The starting design is an antibody Fv modelled against venom toxin OcyC11 from the scorpion Opisthacanthus cayaporum. Its VH loops lie across the toxin's strands and adjoining loops, while its VL loops gather around a turn at one side.

Target sequence: NIPGTCRTHTGIILLSGEEWKDPNHCSTYRCSIFDGEAELEGVTCAAYHVPPHCRLVSAANELYPQCCPTVICSDKSR

Starting design: VH: QVQLVQSGAEVKKPGSSVKVSCKASGGNFGHFKISWVRQAPGQGLEYLGWIFPIVDNTKYNEKFKGRVTITADKSTSTAYMELSSLRSEDTAVYYCARDSGRSFGGDNFLDYWGQGTMVTVSS VL: DVVMTQSPLSLPVTLGQPASISCRSSQSLLNSDGNTYLYWFQQRPGQSPRRLIYKVSNRDSGVPDRFSGSGSGTDFTLKISRVEAEDVGVYYCMQRLKSPYTFGQGTKLEIK

Co-folded model of the target and the binder:
């Protein structure tokens, strides 16, 4: 194992600061340094609080972050 | 909307173990970490550790090392926290929460929490 | 462990008035990537915690703009410009730089 790097579940080795976008999910993986140690993070879409008259709509067949849902509101005509 | 649903309250005797479940809804379970945090009655929050199921990796708060085991079952989209050798001081509400690291335009550290599971340890 | 110290621990506030909560860490929360890993959480009575602010000053989606965070290094502040009844609860700061991640003691905000 290479110090200061992260390994994905698909065997890809990420250097510190590198990101790999998963073609099969709306998620990505990033290798980050915290307290001097490499840590693999799974990065996914943010959680949202959805107001009344709004809904979440997701985009199919995109990579992170374009595949993340957006909030669509019925009365945002302004 | 709550996407993490935890198992029900438990009453346990000192010296026993408890296993709390945390079921995630949605399609990308395993692709983010699940963290565990507890809160004793009338007290603050205490971080226990996390699991990253897709790479089968865990990290624990060393205060609890040897007593805490965090696991996951991807087929049921469920994470588990087991605490052994229970003491009265372990009486607390146990929460699971999502940790997806950084996201587009944001940060997903503990951005979504389960409803909590009360564990009472009494003689 | 990084000690997070909040002040005050009890904060009675008149409805509509500002509130300010201080959080101090026992070491700098600045990481080598240039980010400062300080977070604020709100816990309303009987509810799970809810994240309000990430990385010092960034509001989560759905958090009213009357909430703001500031600070650097070891000294941080959460402000509420005009307290509303729904703001009652306990507020926690938290650091995510050094394992184990640690929370402040909490500040209980009450309407007087």
């Amino acid at each position: 194992n290479i110090p200061g790097t992260c390994r994905t579940h698909t065997g890809i080795i990420l250097l510190s600061g590198e990101e790999w976008k998963d073609p099969n999910h709306c998620s990505t993986y990033r290798c980050s340094i915290f307290d001097g140690e490499a840590e693999l993070e799974g990065v996914t879409c943010a959680a949202y609080h959805v107001p009344p008259h709004c809904r979440l709509v997701s985009a199919a067949n995109e990579l992170y972050p374009q595949c993340c849902p957006t909030v669509i509101c019925s009365d945002k005509s302004r | 909307q709550v996407q993490l649903v935890q198992s029900g309250a438990e009453v346990k005797k000192p010296g026993s173990s408890v296993k709390v479940s945390c079921k995630a809804s949605g399609g990308n379970f395993g692709h983010f970490k699940i963290s565990w945090v507890r809160q004793a009655p009338g007290q603050g929050l205490e971080y226990l550790g996390w699991i990253f199921p897709i790479v089968d990796n865990t990290k624990y708060n060393e205060k609890f090392k040897g007593r805490v085991t965090i696991t996951a079952d991807k087929s049921t989209s469920t994470a588990y926290m087991e605490l052994s050798s229970l003491r009265s001081e372990d009486t607390a509400v146990y929460y699971c929460a999502r940790d997806s690291g950084r996201s587009f335009g944001g940060d997903n550290f503990l951005d979504y929490w389960g409803q909590g599971t009360m564990v009472t340890v009494s003689s | 462990d990084v000690v997070m110290t909040q002040s005050p621990l009890s904060l009675p506030v008149t409805l509509g008035q500002p509130a300010s909560i201080s959080c101090r860490s026992s070491q700098s929360l600045l990481n080598s990537d240039g980010n400062t890993y300080l977070y604020w959480f709100q816990q309303r009575p009987g509810q799970s915690p809810r994240r309000l602010i990430y990385k010092v000053s960034n509001r989560d989606s759905g958090v009213p703009d009357r909430f703001s965070g500031s600070g650097s290094g070891t000294d941080f502040t959460l402000k509420i410009s005009r307290v509303e009844a729904e703001d009652v609860g306990v507020y926690y700061c938290m650091q995510r730089l050094k394992s184990p991640y640690t929370f402040g003691q909490g500040t209980k905000l009450e309407i007087k």

All structures and binding changes described here are computed, and none has been checked by measurement. Numbering runs sequentially along each chain and follows no antibody scheme.

At the outset, VH Phe52 rests on target Tyr29, Leu40 and Gly42, and VH Phe104 on target Tyr64 and Pro65. VH Lys33, VH Lys59 and VL Arg96 form salt bridges with target Glu39, Glu37 and Glu41, respectively. VH Arg102 lies near the like-charged target Arg30. This design is the initial running best.

When VH His31 to Pro is introduced into CDR-H1, predicted binding improves. The histidine hydrogen-bonds to target His25 and Tyr29, whereas the compact proline ring lies against target Ser27, Tyr29 and the stretch from Gly42 to Thr44. The pose shifts, and VH Arg102 leaves target Arg30 for a salt bridge with Glu39. Both the new packing and the relief of repulsion may contribute. This candidate becomes the running best.

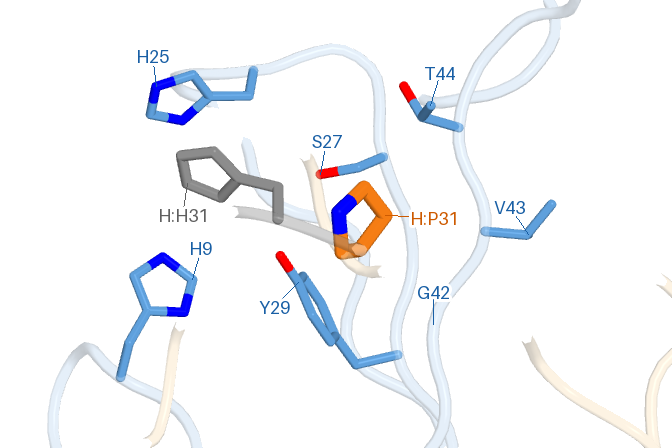
VH His31 to Pro, with the old side chain gray, the new one orange, and target residues including His25, Ser27, Tyr29 and Thr44 blue. Dashes in these pictures mark polar contacts in a single prediction; only those that persist from model to model count as bonds in the text.

The candidate with VL Asn31 to Ile is evaluated, and the predicted effect is detrimental. In CDR-L1, the asparagine hydrogen-bonds to the backbone of target Ile33 and Asp35 and rests against Phe34. An isoleucine side chain cannot form these bonds, and it finds no stable contact in their place, which probably explains the decline. Asparagine stays.

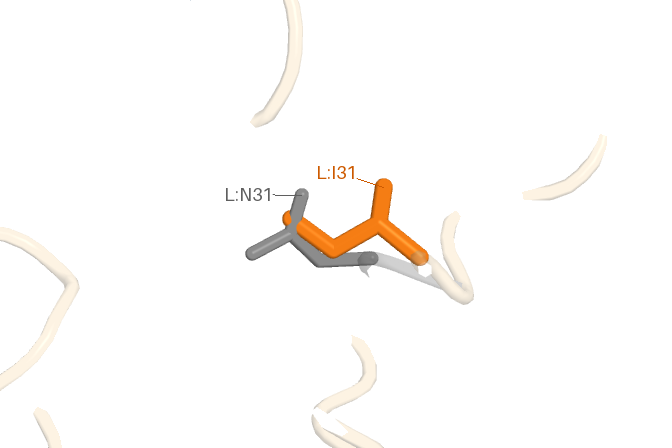
VL Asn31 to Ile, with the old binder overlaid on the new pose and no target residue near enough to draw.

For VH Pro31 to Phe together with VL Tyr101 to Leu, predicted binding goes down. The phenylalanine touches target His25 and Thr44 but gives up proline's other contacts, while the leucine in CDR-L3 loses tyrosine's faint contact with target Glu39. The pose moves, and the salt bridge from VH Arg102 to target Glu39 breaks. Either substitution could be responsible, and the pair is set aside.

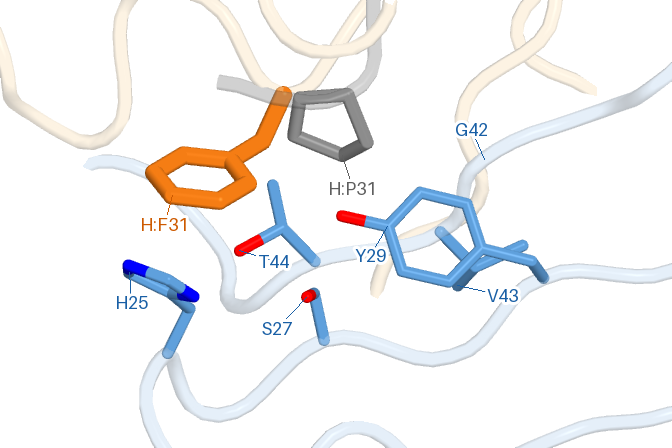
VH Pro31 to Phe, shown with target His25, Ser27, Tyr29 and Gly42 through Thr44.

In the presence of VL Asn31 to Asp, modelled binding appears diminished. Aspartate is about the size of asparagine but cannot donate a side-chain hydrogen bond, and its charge may be unwelcome near target Asp35. The contacts with target Ile33 through Asp35 vanish and the pose shifts, suggesting that shape alone is insufficient here. The running best is unchanged.

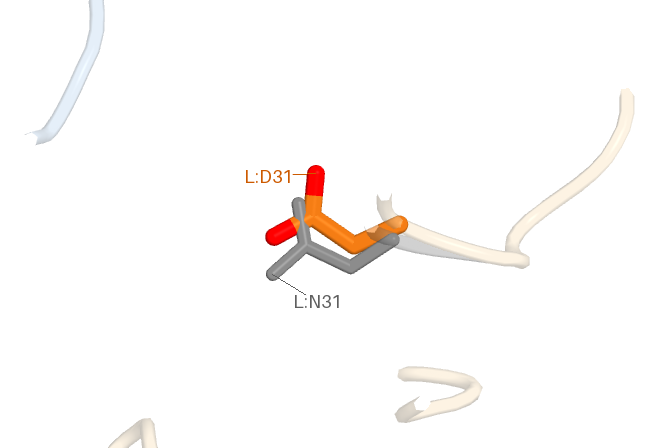
VL Asn31 to Asp, with the old binder superposed on the new pose and no target residue within drawing range.

When VH Asp111 to Ile is introduced, predicted binding improves greatly. Neither side chain at this CDR-H3 position holds a stable contact with the toxin. The pose nevertheless shifts: VH Asn28 gains a hydrogen bond to target Thr44, VH Phe52 reaches target Glu41, and VH Ile54 meets target His25, although VH Arg102 loses its bridge to target Glu39. Replacing a charge with a branched hydrocarbon may change how the loop sits, but the contacts do not establish a cause. This candidate becomes the running best.

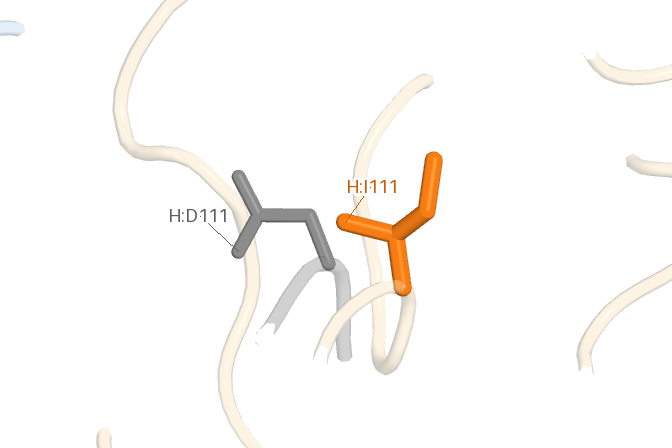
VH Asp111 to Ile, with no target residue close enough to show.

For VH Pro31 to His combined with VL Tyr101 to Ile, the computed effect is inconsequential. Histidine keeps the contact with target Thr44, touches His25 and hydrogen-bonds to Tyr29, in place of proline's packing against Ser27 and Tyr29. The isoleucine loses the marginal contact with target Glu39. The substitutions may offset each other, or proline's earlier advantage may depend on the pose. The pair is not retained.

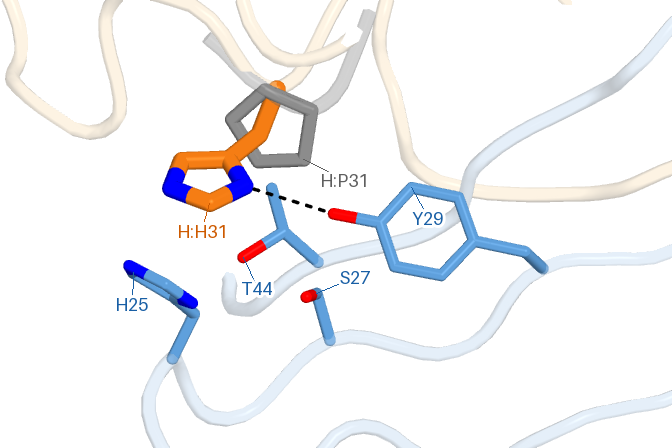
VH Pro31 to His beside target His25, Ser27, Tyr29 and Thr44.

With VH Gly26 to Leu and VH Pro31 to Phe, predicted binding goes up slightly. The leucine, also in CDR-H1, only grazes target Ala47, much as glycine grazes Ala47 and Tyr48. The phenylalanine keeps contact with target Ser27 and Thr44 and exchanges Tyr29 for His25, a plausible partner for an aromatic ring. Elsewhere, VH Trp50 meets target Glu39 and VH Val55 meets target Leu40. The small gain cannot be assigned to either substitution alone, and both join VH Ile111 in the running best.

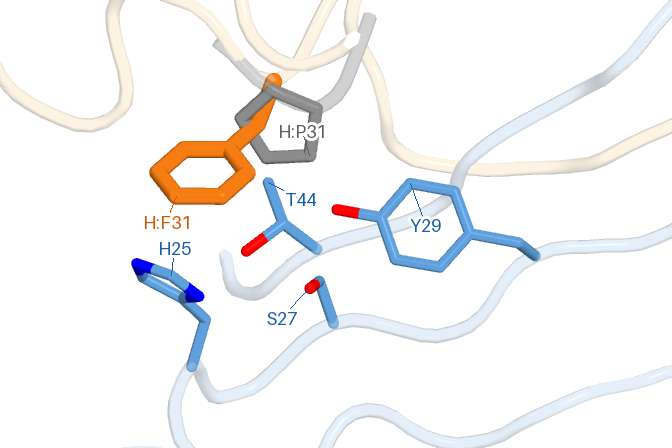
VH Pro31 to Phe among target His25, Ser27, Tyr29 and Thr44.

In the presence of VL Lys98 to Arg, modelled binding appears unaffected. The CDR-L3 lysine lies against target Asp35 and forms a salt bridge with it. Arginine preserves the bridge, so either positive side chain seems adequate. The running best keeps lysine.

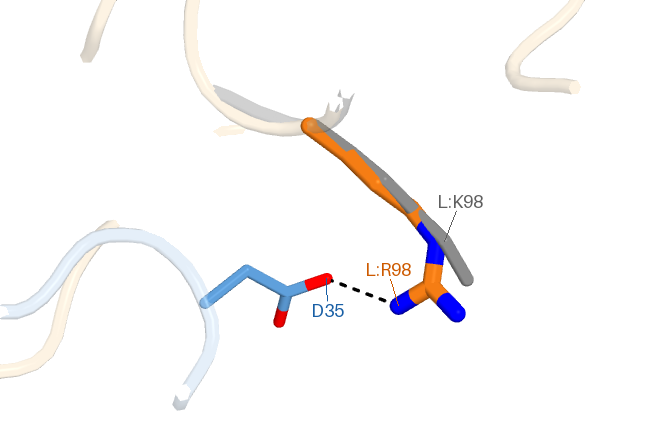
VL Lys98 to Arg next to target Asp35.

Introducing VH Val55 to Pro into CDR-H2 weakens predicted binding. Proline retains valine's contact with target Leu40 and adds one with Tyr29, so the contacts do not explain the loss. Its ring restricts the backbone and removes an amide hydrogen, which this loop may tolerate poorly. Valine is retained.

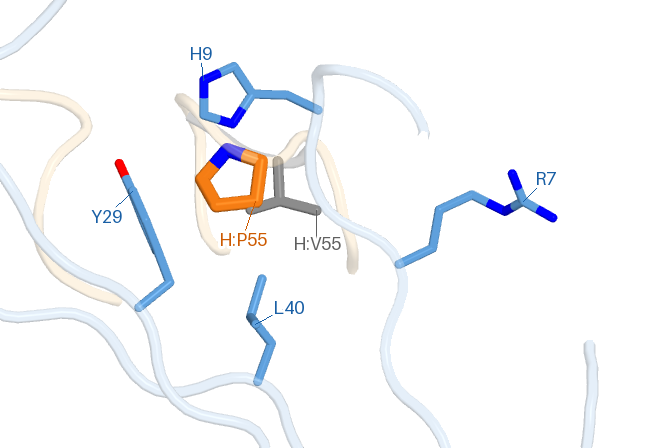
VH Val55 to Pro with target Arg7, His9, Tyr29 and Leu40.

The candidate with VH Phe104 to His is assessed, and the predicted effect is strongly detrimental. In the running best, this CDR-H3 phenylalanine lies across the toxin's strands, touching target Glu19, Thr28 through Arg30, and Glu41 through Val43. Histidine holds none of these contacts. Its smaller, more polar ring is probably a poor substitute for a broad hydrophobic one at this site. Phenylalanine stays.

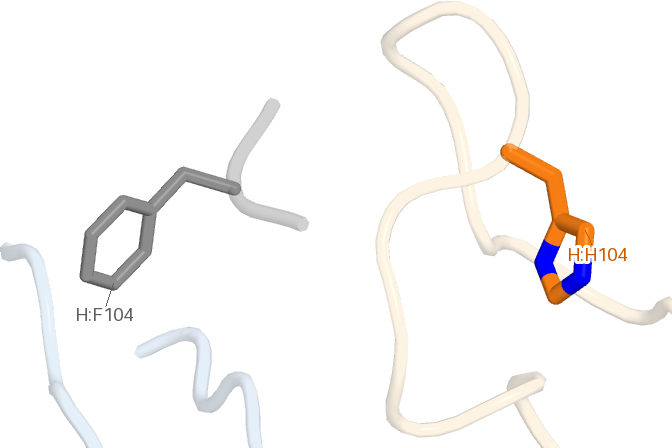
VH Phe104 to His, with the old binder overlaid on the new pose and no target residue near enough to show.

With VH Arg102 to Leu, predicted binding stays about the same. The arginine now hydrogen-bonds to the backbone of target Thr44 and rests against Cys45 and Ala46. Leucine keeps only the contact with Ala46, while VH Leu26 gains one with target His49. Neither the charge nor the hydrogen bond seems essential in this pose, but the running best keeps arginine.

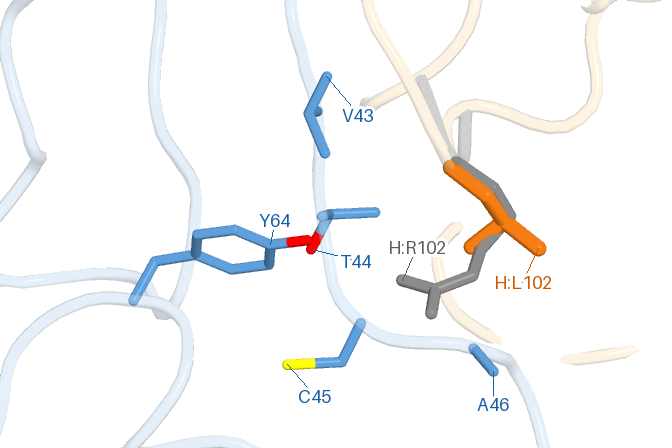
VH Arg102 to Leu beside target Val43 through Ala46 and Tyr64.

In the presence of VH Val55 to Glu and VH Gly101 to Gln, modelled binding appears diminished. Glutamate still touches target Leu40, reaches Thr8 and hydrogen-bonds to His9. The glutamine in CDR-H3 keeps glycine's backbone bond with target Thr44 and adds a bond to the backbone of Cys45. These additions may fail to repay the cost of stripping water from polar groups, and VH Phe52 also loses contact with target Gly42. The effects of the two substitutions cannot be separated, and neither is kept.

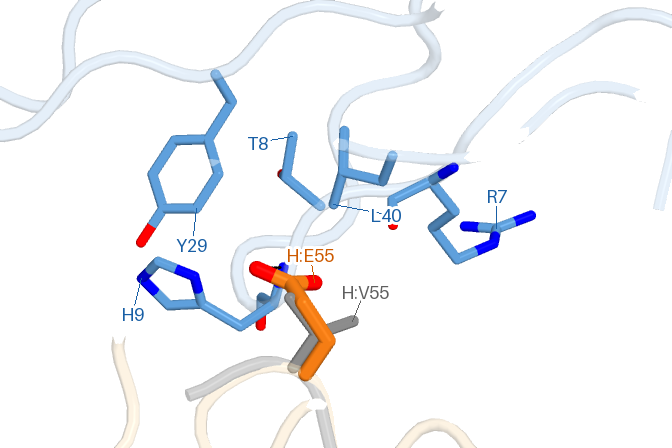
VH Val55 to Glu with target Arg7, Thr8, His9, Tyr29 and Leu40.

When VH Phe104 to Ala is introduced, predicted binding is greatly weakened. Alanine's methyl group keeps none of the ring's contacts with the toxin's strands. VH Trp50, Phe52 and Val55 also lose their contacts with target Glu39, Gly42 and Leu40, respectively, which suggests that the ring helps seat CDR-H2 as well as its own loop. The running best is unchanged.

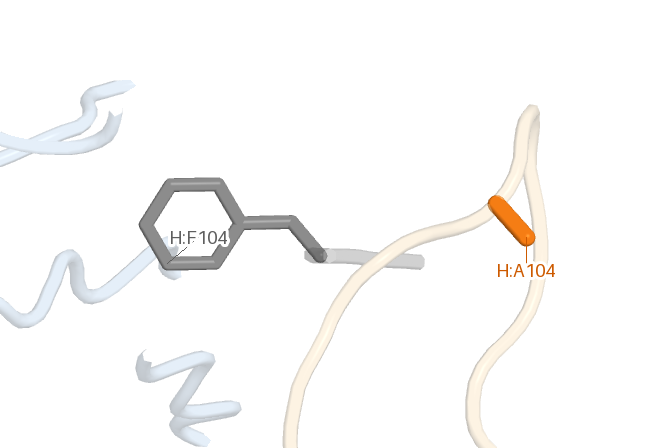
VH Phe104 to Ala, with the old binder superposed on the new pose and no target residue close enough to draw.

For the candidate with VL Tyr101 to Leu alone, the computed effect is detrimental. Tyrosine's faint contact with target Glu39 disappears, and VL Lys98 no longer packs against target Asp35. Such small changes hardly explain the result, and the ring may instead support the neighbouring loops. This substitution could also have contributed to the earlier decline, when it accompanied VH Pro31 to Phe. Tyrosine is retained.

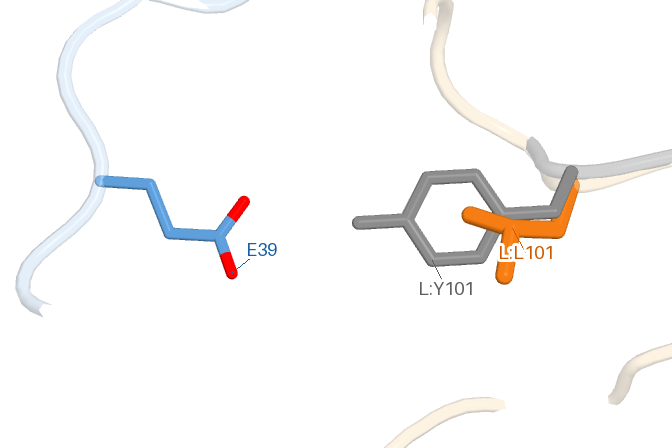
VL Tyr101 to Leu near target Glu39.

With VL Asn31 to Gln, predicted binding goes down sharply. Glutamine keeps the hydrogen bond to the backbone of target Ile33 and the contact with Phe34, but loses the bond to Asp35. VL Arg96 also parts from target Phe34. The extra methylene probably misplaces the amide, although the contacts do not explain why this costs more than isoleucine or aspartate does in an earlier background. Asparagine stays.

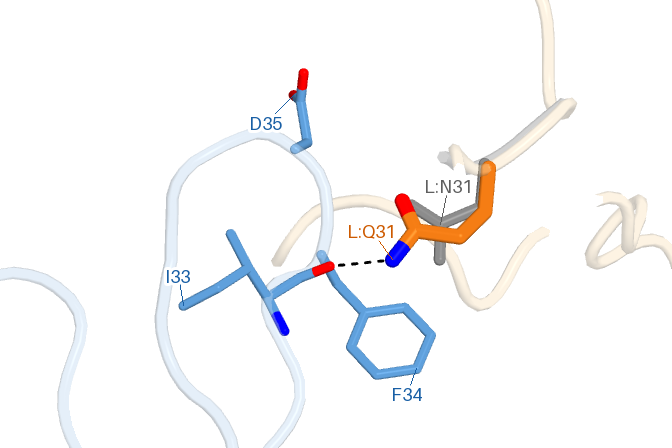
VL Asn31 to Gln beside target Ile33, Phe34 and Asp35.

In the presence of VH Gly101 to Tyr and VH Phe104 to Leu, modelled binding appears greatly diminished. Tyrosine lies along target Val43 through Ala46 and hydrogen-bonds to Tyr64, but glycine's backbone bond with Thr44 is lost, as are the contacts of VH Arg102 with that stretch. Leucine, though hydrophobic, finds no stable contact. The other substitutions at VH position 104 make the missing ring a likely cause, but crowding by the tyrosine may contribute. The pair is set aside.

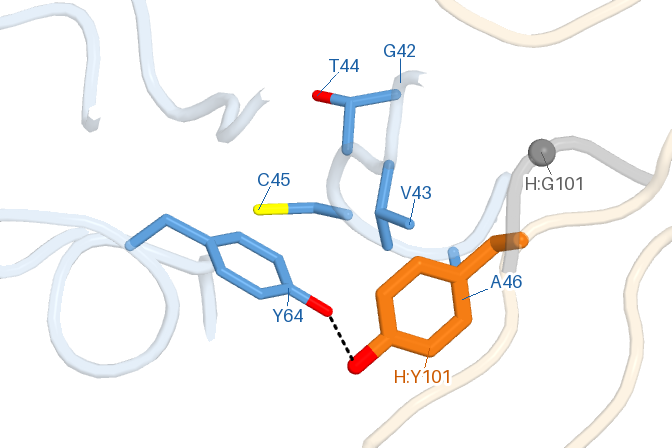
VH Gly101 to Tyr with target Gly42 through Ala46 and Tyr64.

The best design overall carries VH Gly26 to Leu, VH His31 to Phe and VH Asp111 to Ile, with VL unchanged. It is predicted to bind far better than the starting design, and its interface is modelled with confidence.

Final design: VH: QVQLVQSGAEVKKPGSSVKVSCKASLGNFGFFKISWVRQAPGQGLEYLGWIFPIVDNTKYNEKFKGRVTITADKSTSTAYMELSSLRSEDTAVYYCARDSGRSFGGDNFLIYWGQGTMVTVSS VL: DVVMTQSPLSLPVTLGQPASISCRSSQSLLNSDGNTYLYWFQQRPGQSPRRLIYKVSNRDSGVPDRFSGSGSGTDFTLKISRVEAEDVGVYYCMQRLKSPYTFGQGTKLEIK

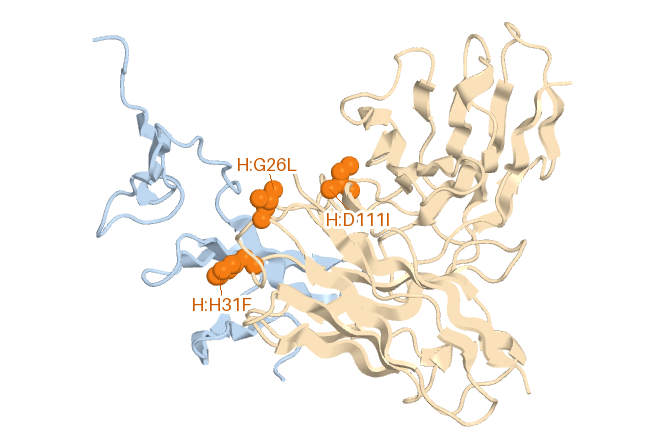
The final complex, with the target pale blue, the binder pale orange, and the side chains that differ from the start as orange spheres.

Against this toxin, the predictions favor two anchors: phenylalanine at VH position 104, covering the strands around target Tyr29 and Gly42, and asparagine at VL position 31, bonding to the backbone on either side of target Phe34. Around them, VH Phe31, Phe52, Ile54 and Val55 supply hydrophobic packing, and VH Gly101 pairs with the backbone of target Thr44. Positive side chains meet the acidic residues, with VH Lys33 and VL Arg96 at target Glu39 and either lysine or arginine at VL position 98 beside target Asp35. The predictions also prefer isoleucine to aspartate at VH position 111, and tyrosine to leucine at VL position 101, although these positions make little or no direct contact. VH position 102 accepts arginine or leucine.

The changes to avoid, by the same predictions, are replacing either anchor, even with a close chemical relative, and placing proline at VH position 55. Larger side chains at VH position 101 and glutamate at VH position 55 also warrant caution, though they appear only in paired substitutions: those candidates gain contacts and still lose predicted binding.